# Side-chain changes in a minibinder against diadenosine hexaphosphate hydrolase

The target is diadenosine hexaphosphate hydrolase.

Target sequence: MIEATSCGGVVIHRGKILTLYKSYRNRYEGWVLPKGTVEPGETHEQTALREVMEEAGVRATIVKYIGKSQYNFTVPEDVVFKEVHWYLMTADNYHSKPQREEFFVDSGYYKFHEIYHLLRFSNEKQIVERAYQEYLEMRSNGLWGKQHKYY

Starting binder sequence: SKAKKLLDELDQYLNEIINELKEKGKIDISLVKELLQAYKDVKKSGKKESEEIAKELKKEITLAYKAIIAILKKIDLDKLSKEEKKVVKEIKY

All structures here are predicted, and every binding outcome is computed from them rather than measured.

## Candidate 1: Q12M

Given Q12M, the model expects greatly diminished binding. In the starting design, Gln12 on the binder's first helix rests against the target's Phe121. Methionine has a similar reach but lacks the polar amide, and the variant cannot be placed reliably on the target. Length alone appears insufficient here. The starting design remains the incumbent, meaning the best design so far.

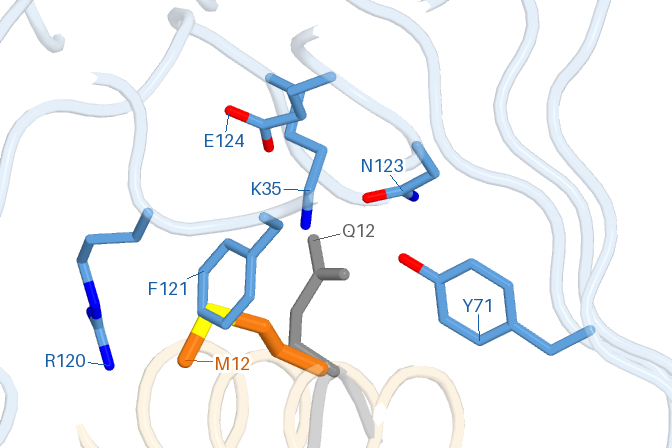
Q12M overlaid on the earlier pose near target Lys35, Phe121 and Glu124, with the old side chain gray, the new one orange and target residues blue. Throughout, dashed lines are the polar contacts of just the one model drawn; only those that persist from model to model count as bonds in the text.

## Candidate 2: I71S

The predicted outcome of I71S is a strongly destabilized complex. Ile71, on the binder's third helix, has no consistent contact with the target, and the serine variant has no dependable pose, so contacts do not explain the loss. Possibly the large hydrophobic side chain supports the binder's own fold. Isoleucine stays.

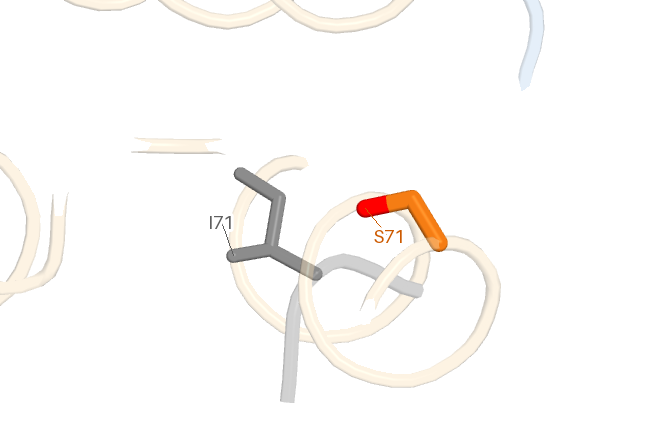
I71S overlaid on the earlier pose, with no target residue near enough to draw.

## Candidate 3: D41K

D41K is worth a look because it severely impairs predicted binding. Asp41, on the binder's second helix, lies against the target's Tyr28 and hydrogen bonds to it. Lysine is longer, carries the opposite charge and cannot accept a hydrogen bond as a carboxylate does. Any of these differences could matter, but the variant's placement is too uncertain to say which. The change is dropped.

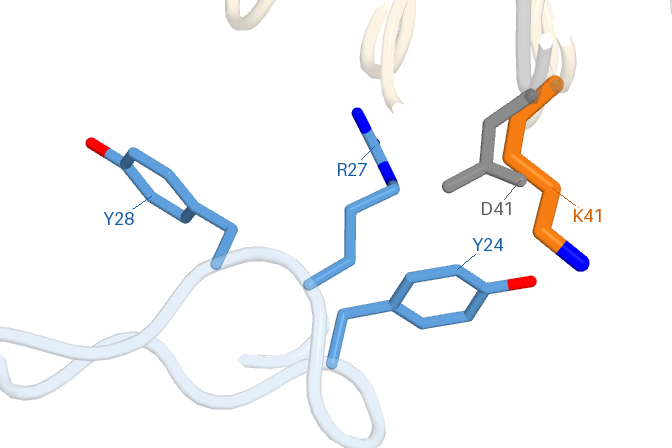
D41K beside target Tyr24, Arg27 and Tyr28.

## Candidate 4: Q12D

The Q12D variant shows essentially unchanged binding in the prediction. The binder's Asp12 keeps the packing against target Phe121 and adds a salt bridge to target Lys35, but it also brings negative charge close to target Glu124.

Elsewhere, binder Tyr13 gains contact with target Phe121, while binder Glu9 loses its salt bridge to target Arg120. Gains and costs plausibly cancel, and the incumbent keeps Gln12.

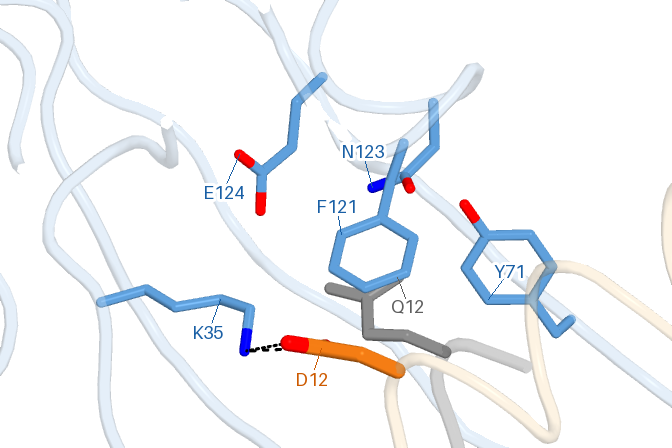
Q12D among target Lys35, Tyr71, Phe121 and Glu124.

## Candidate 5: E16F

Predicted affinity after E16F stands far below that of the incumbent. Glu16, on the binder's first helix, hydrogen bonds to both the backbone and the side chain of target Ser122. A phenyl ring cannot replace those bonds, and no convincing bound arrangement emerges. Losing a polar anchor while adding bulk is a likely cause. Glutamate stays.

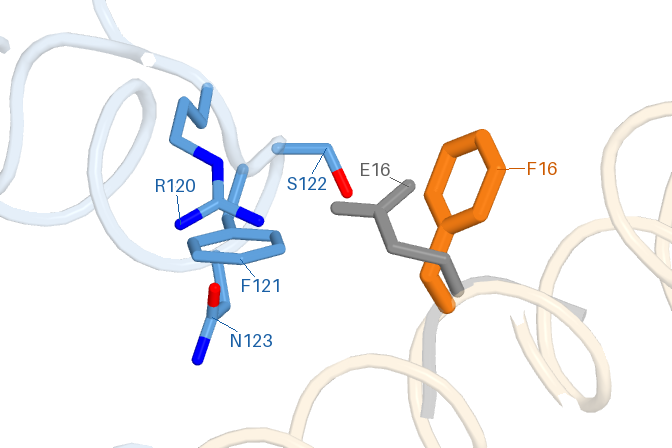
E16F overlaid on the earlier pose near target Arg120, Phe121 and Ser122.

## Candidate 6: Q12V

Relative to the incumbent, Q12V is predicted to bind much worse. The binder's Gln12 reaches target Phe121, whereas the valine variant has no trustworthy pose to inspect. Valine is nonpolar, like methionine, which suggests that this position needs polarity. It also branches close to the backbone, a shape that helices generally disfavor. The change is set aside.

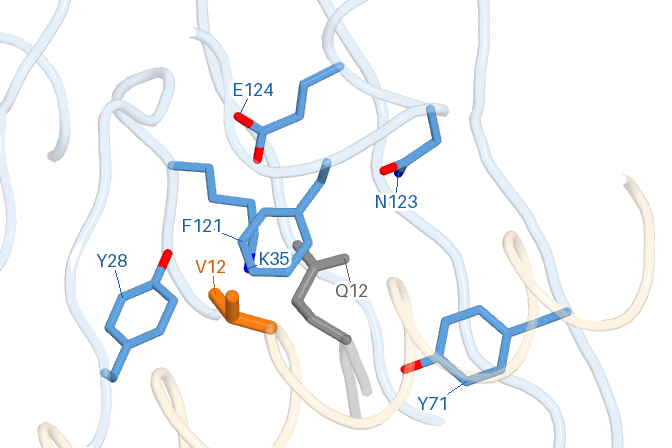
Q12V with target Lys35, Tyr71, Phe121 and Glu124.

## Candidate 7: E16R

Given E16R, the model expects diminished binding. Arginine donates hydrogen bonds where the binder's Glu16 can accept them from target Ser122, and it would put positive charge near target Arg120. The new pose is uncertain, so repulsion is only a possibility, but being long and polar does not seem to be enough. The incumbent stands.

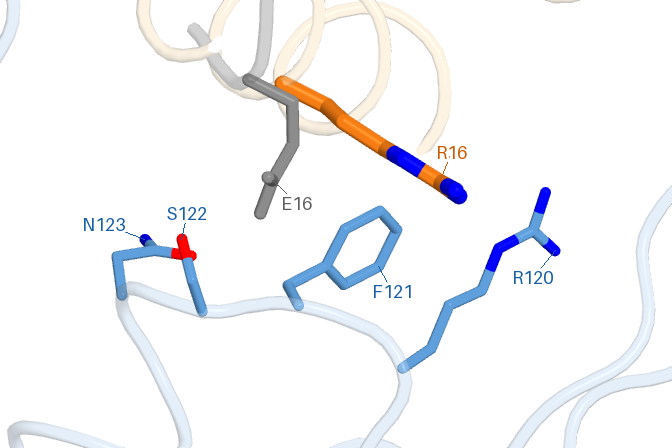
E16R alongside target Arg120, Phe121, Ser122 and Asn123.

## Candidate 8: E9Y

The computed outcome of E9Y is a more stable complex. Glu9, on the binder's first helix, packs against the target's Lys22 and Tyr28 and forms salt bridges with its Lys22 and Arg120. Tyrosine gives up the bridges, keeps the packing and also reaches target Phe103.

Nearby, binder Tyr13 moves its hydrogen bond from target Arg120 to target Lys22 and settles against target Phe121. In this aromatic neighborhood, a broad ring appears to be worth more than exposed charge pairs, which compete with water. E9Y is carried forward in the new incumbent.

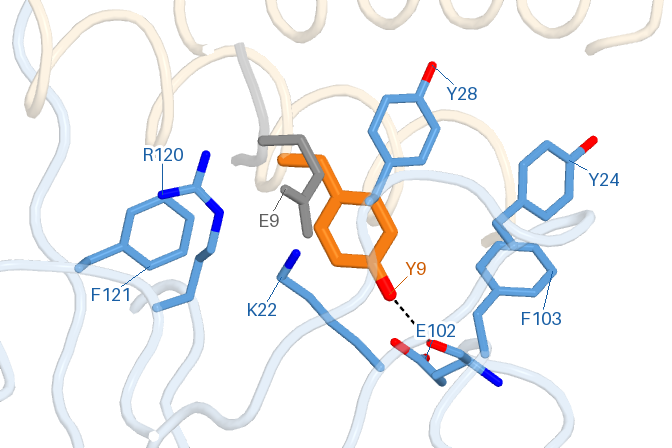
E9Y among target Lys22, Tyr28, Phe103 and Arg120.

## Candidate 9: Q12M

Q12M merits a second look because, with E9Y in place, it still sharply impairs modelled binding. The binder's Gln12 now touches target Lys35 as well as Phe121, and methionine again leaves the docking unresolved. An amide may suit this mixture of charged and aromatic neighbors better than a nonpolar chain does. Glutamine is retained.

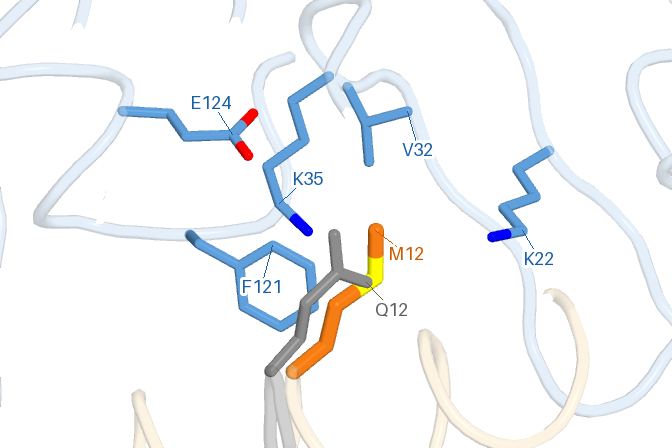
Q12M near target Lys22, Lys35, Phe121 and Glu124.

## Candidate 10: L6V

The L6V variant shows poorer predicted binding. Leu6, on the binder's first helix, spans the target's Tyr24 and Phe103, but the shorter valine reaches only the tyrosine. Binder Tyr13 also loses its hydrogen bond to target Lys22, and a new salt bridge from binder Glu34 to target Arg120 does not rescue the candidate. Leucine's extra reach seems useful, and it stays.

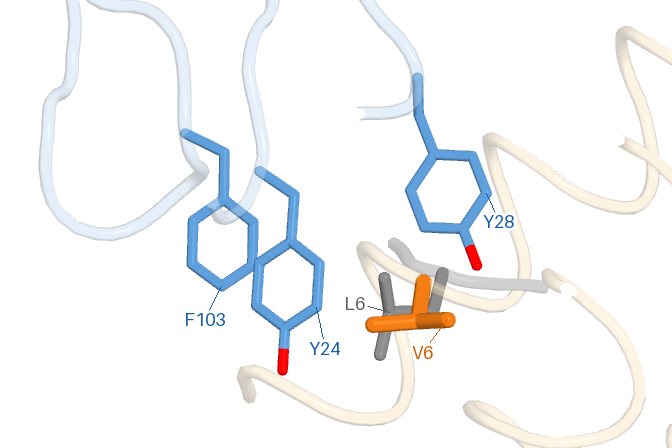
L6V beside target Tyr24, Tyr28 and Phe103.

## Candidate 11: Q12I

Computed affinity after Q12I falls far below the incumbent's. Where binder Gln12 fits against target Lys35 and Phe121, isoleucine yields no reliable complex. It is larger than valine yet fares similarly, and the unbranched methionine also does badly, so lost polarity is the simplest shared explanation. The change is not kept.

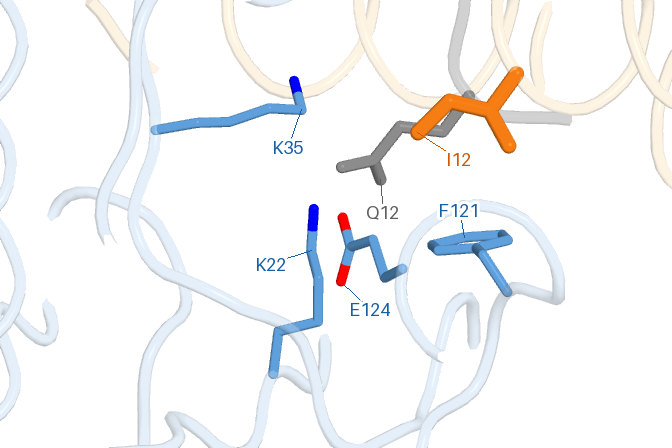
Q12I with target Lys22, Lys35, Phe121 and Glu124.

## Candidate 12: L31E

Relative to the incumbent, L31E is expected to bind better. Leu31, on the binder's second helix, only grazes target Arg120, and the glutamate makes no persistent contact with the target, so direct contacts do not account for the gain.

Negative charge near that arginine may help at a distance. The interface also shifts elsewhere: binder Asp8 gains a hydrogen bond to target Tyr71, and binder Leu6 regains contact with target Tyr28. L31E joins E9Y in the incumbent.

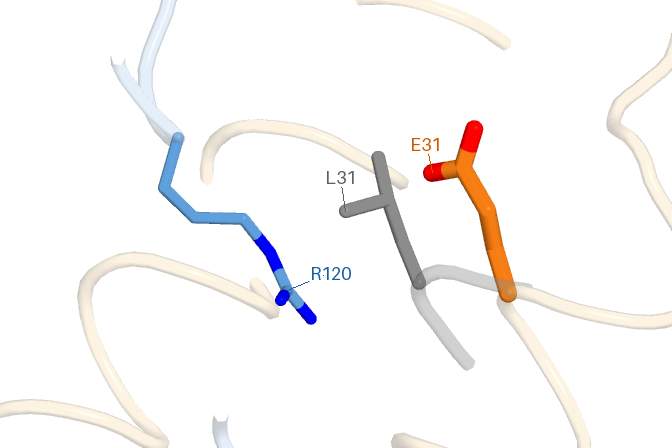
L31E and target Arg120.

## Candidate 13: Q12D

Given Q12D on this incumbent, the model expects greatly diminished binding. The binder's Gln12 now lies against target Tyr71 and Phe121. Aspartate behaves locally as before, pairing with the target's Lys35 and touching its Phe121 while sitting near its Glu124, but it does not keep the Tyr71 contact.

This time binder Asp8 also loses its salt bridge to target Lys35 and its hydrogen bond to target Tyr71. The aspartates, a helical turn apart, may compete for the same lysine. A change that is neutral in one design can be costly in a close relative, and Gln12 stays.

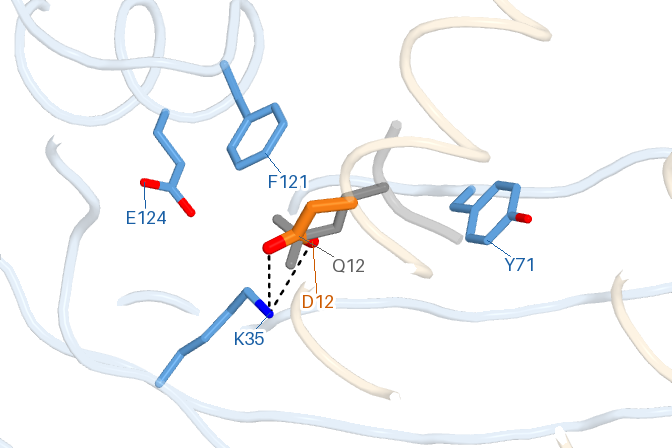
Q12D beside target Lys35, Tyr71, Phe121 and Glu124.

## Candidate 14: L63K

The predicted outcome of L63K is a much less stable complex. Leu63, on the binder's third helix, nestles against target Ile2, Asp78 and Val80. Although lysine could in principle pair with that aspartate, the model finds no dependable way to seat the variant. Burying a charge against a largely hydrophobic patch probably costs too much. Leucine is retained.

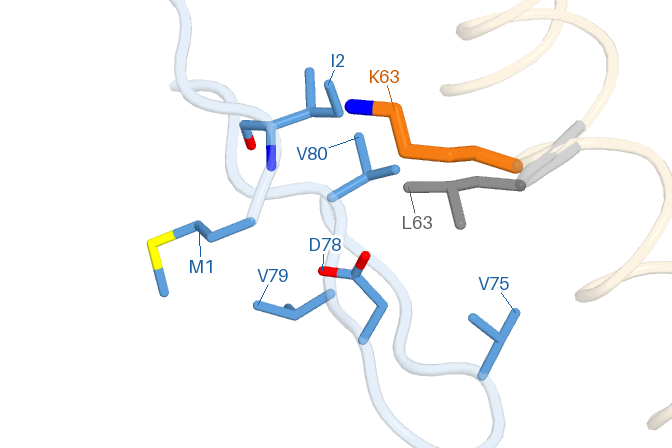
L63K overlaid on the earlier pose near target Ile2, Val75, Asp78 and Val80.

## Candidate 15: E34D

E34D is worth a look because it improves predicted binding. Glu34, on the binder's second helix, only brushes target Tyr28, Glu29 and Arg120. Aspartate, shorter by a methylene, forms a salt bridge with target Arg27 and a backbone hydrogen bond to target Tyr28.

The binder's Leu10 and Tyr13 also close onto that tyrosine, and binder Tyr9 hydrogen bonds to its backbone. The same charge on a shorter arm seems to allow a snugger fit, despite some lost contacts at binder Lys5 and Leu6. E34D is carried forward with E9Y and L31E.

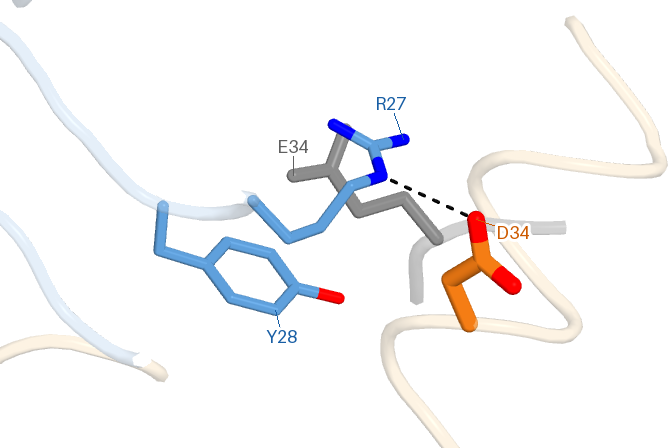
E34D near target Arg27 and Tyr28, with the old binder overlaid on the new pose.

## Candidate 16: E16M

The E16M variant shows poorer binding in the model. By now the binder's Glu16 forms a salt bridge with target Arg120, leans on target Phe121 and hydrogen bonds to the backbone of target Ser122. Methionine packs against the arginine and phenylalanine but supplies neither polar interaction. Together with E16F and E16R, this points to the carboxylate as the valuable feature. Glu16 stays.

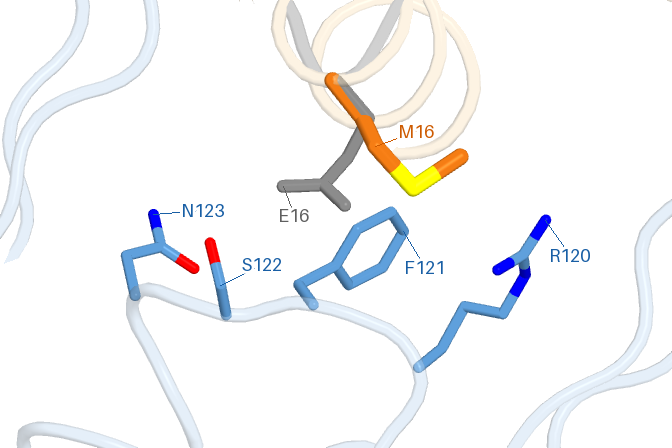
E16M alongside target Arg120, Phe121, Ser122 and Asn123.

## Candidate 17: Q12D

Expected affinity after Q12D stands far below that of the incumbent. The binder's Asp12 again keeps contact with target Phe121 and trades glutamine's packing against target Tyr71 for a salt bridge to target Lys35, close to the like charge of target Glu124. Binder Asp8 loses both its hydrogen bond and its packing with target Tyr71. Disruption around that tyrosine plausibly outweighs the new bridge, and the change is rejected.

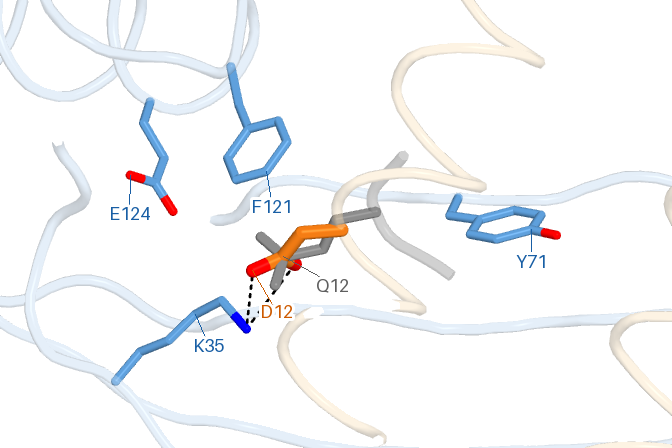
Q12D among target Lys35, Tyr71, Phe121 and Glu124.

## The final design and what the target wants

The best design of the series combines E9Y, L31E and E34D. It is predicted to bind far better than the start, and its interface is modelled with confidence.

Final binder sequence: SKAKKLLDYLDQYLNEIINELKEKGKIDISEVKDLLQAYKDVKKSGKKESEEIAKELKKEITLAYKAIIAILKKIDLDKLSKEEKKVVKEIKY

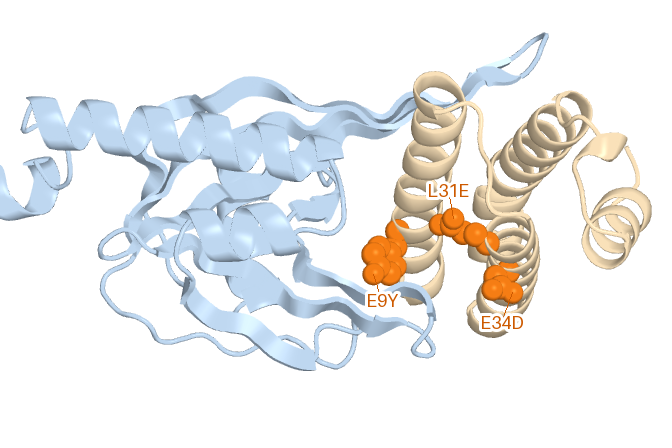
The final complex, with the target pale blue, the binder pale orange and the side chains changed by E9Y, L31E and E34D as orange spheres.

The predictions favor a first helix that mixes aromatic packing with well-placed polar groups. Binder position 6 prefers leucine, long enough to span target Tyr24 and Phe103. Position 9 prefers tyrosine, which ends up against target Lys22, Tyr28 and Phe121. Position 12 favors neutral, polar glutamine beside target Tyr71 and Phe121, and position 16 favors glutamate for target Arg120 and Ser122.

On the second helix, the predictions favor acidic side chains facing the target's arginines. In the final model, binder Glu31, Asp34 and Asp41 pair with target Arg120, Arg27 and Arg25, respectively. On the third helix they favor hydrophobic residues: binder Leu63 against target Ile2 and Val80, and binder Ile71, perhaps for the sake of the fold.

The binder changes that the predictions disfavor are nonpolar residues at position 12, aspartate there once the other improvements are present, loss of the carboxylate at 16, lysine at 41 or 63, valine at 6 and serine at 71. They do not reward every new salt bridge, so each one is best judged together with the packing and hydrogen bonds it displaces.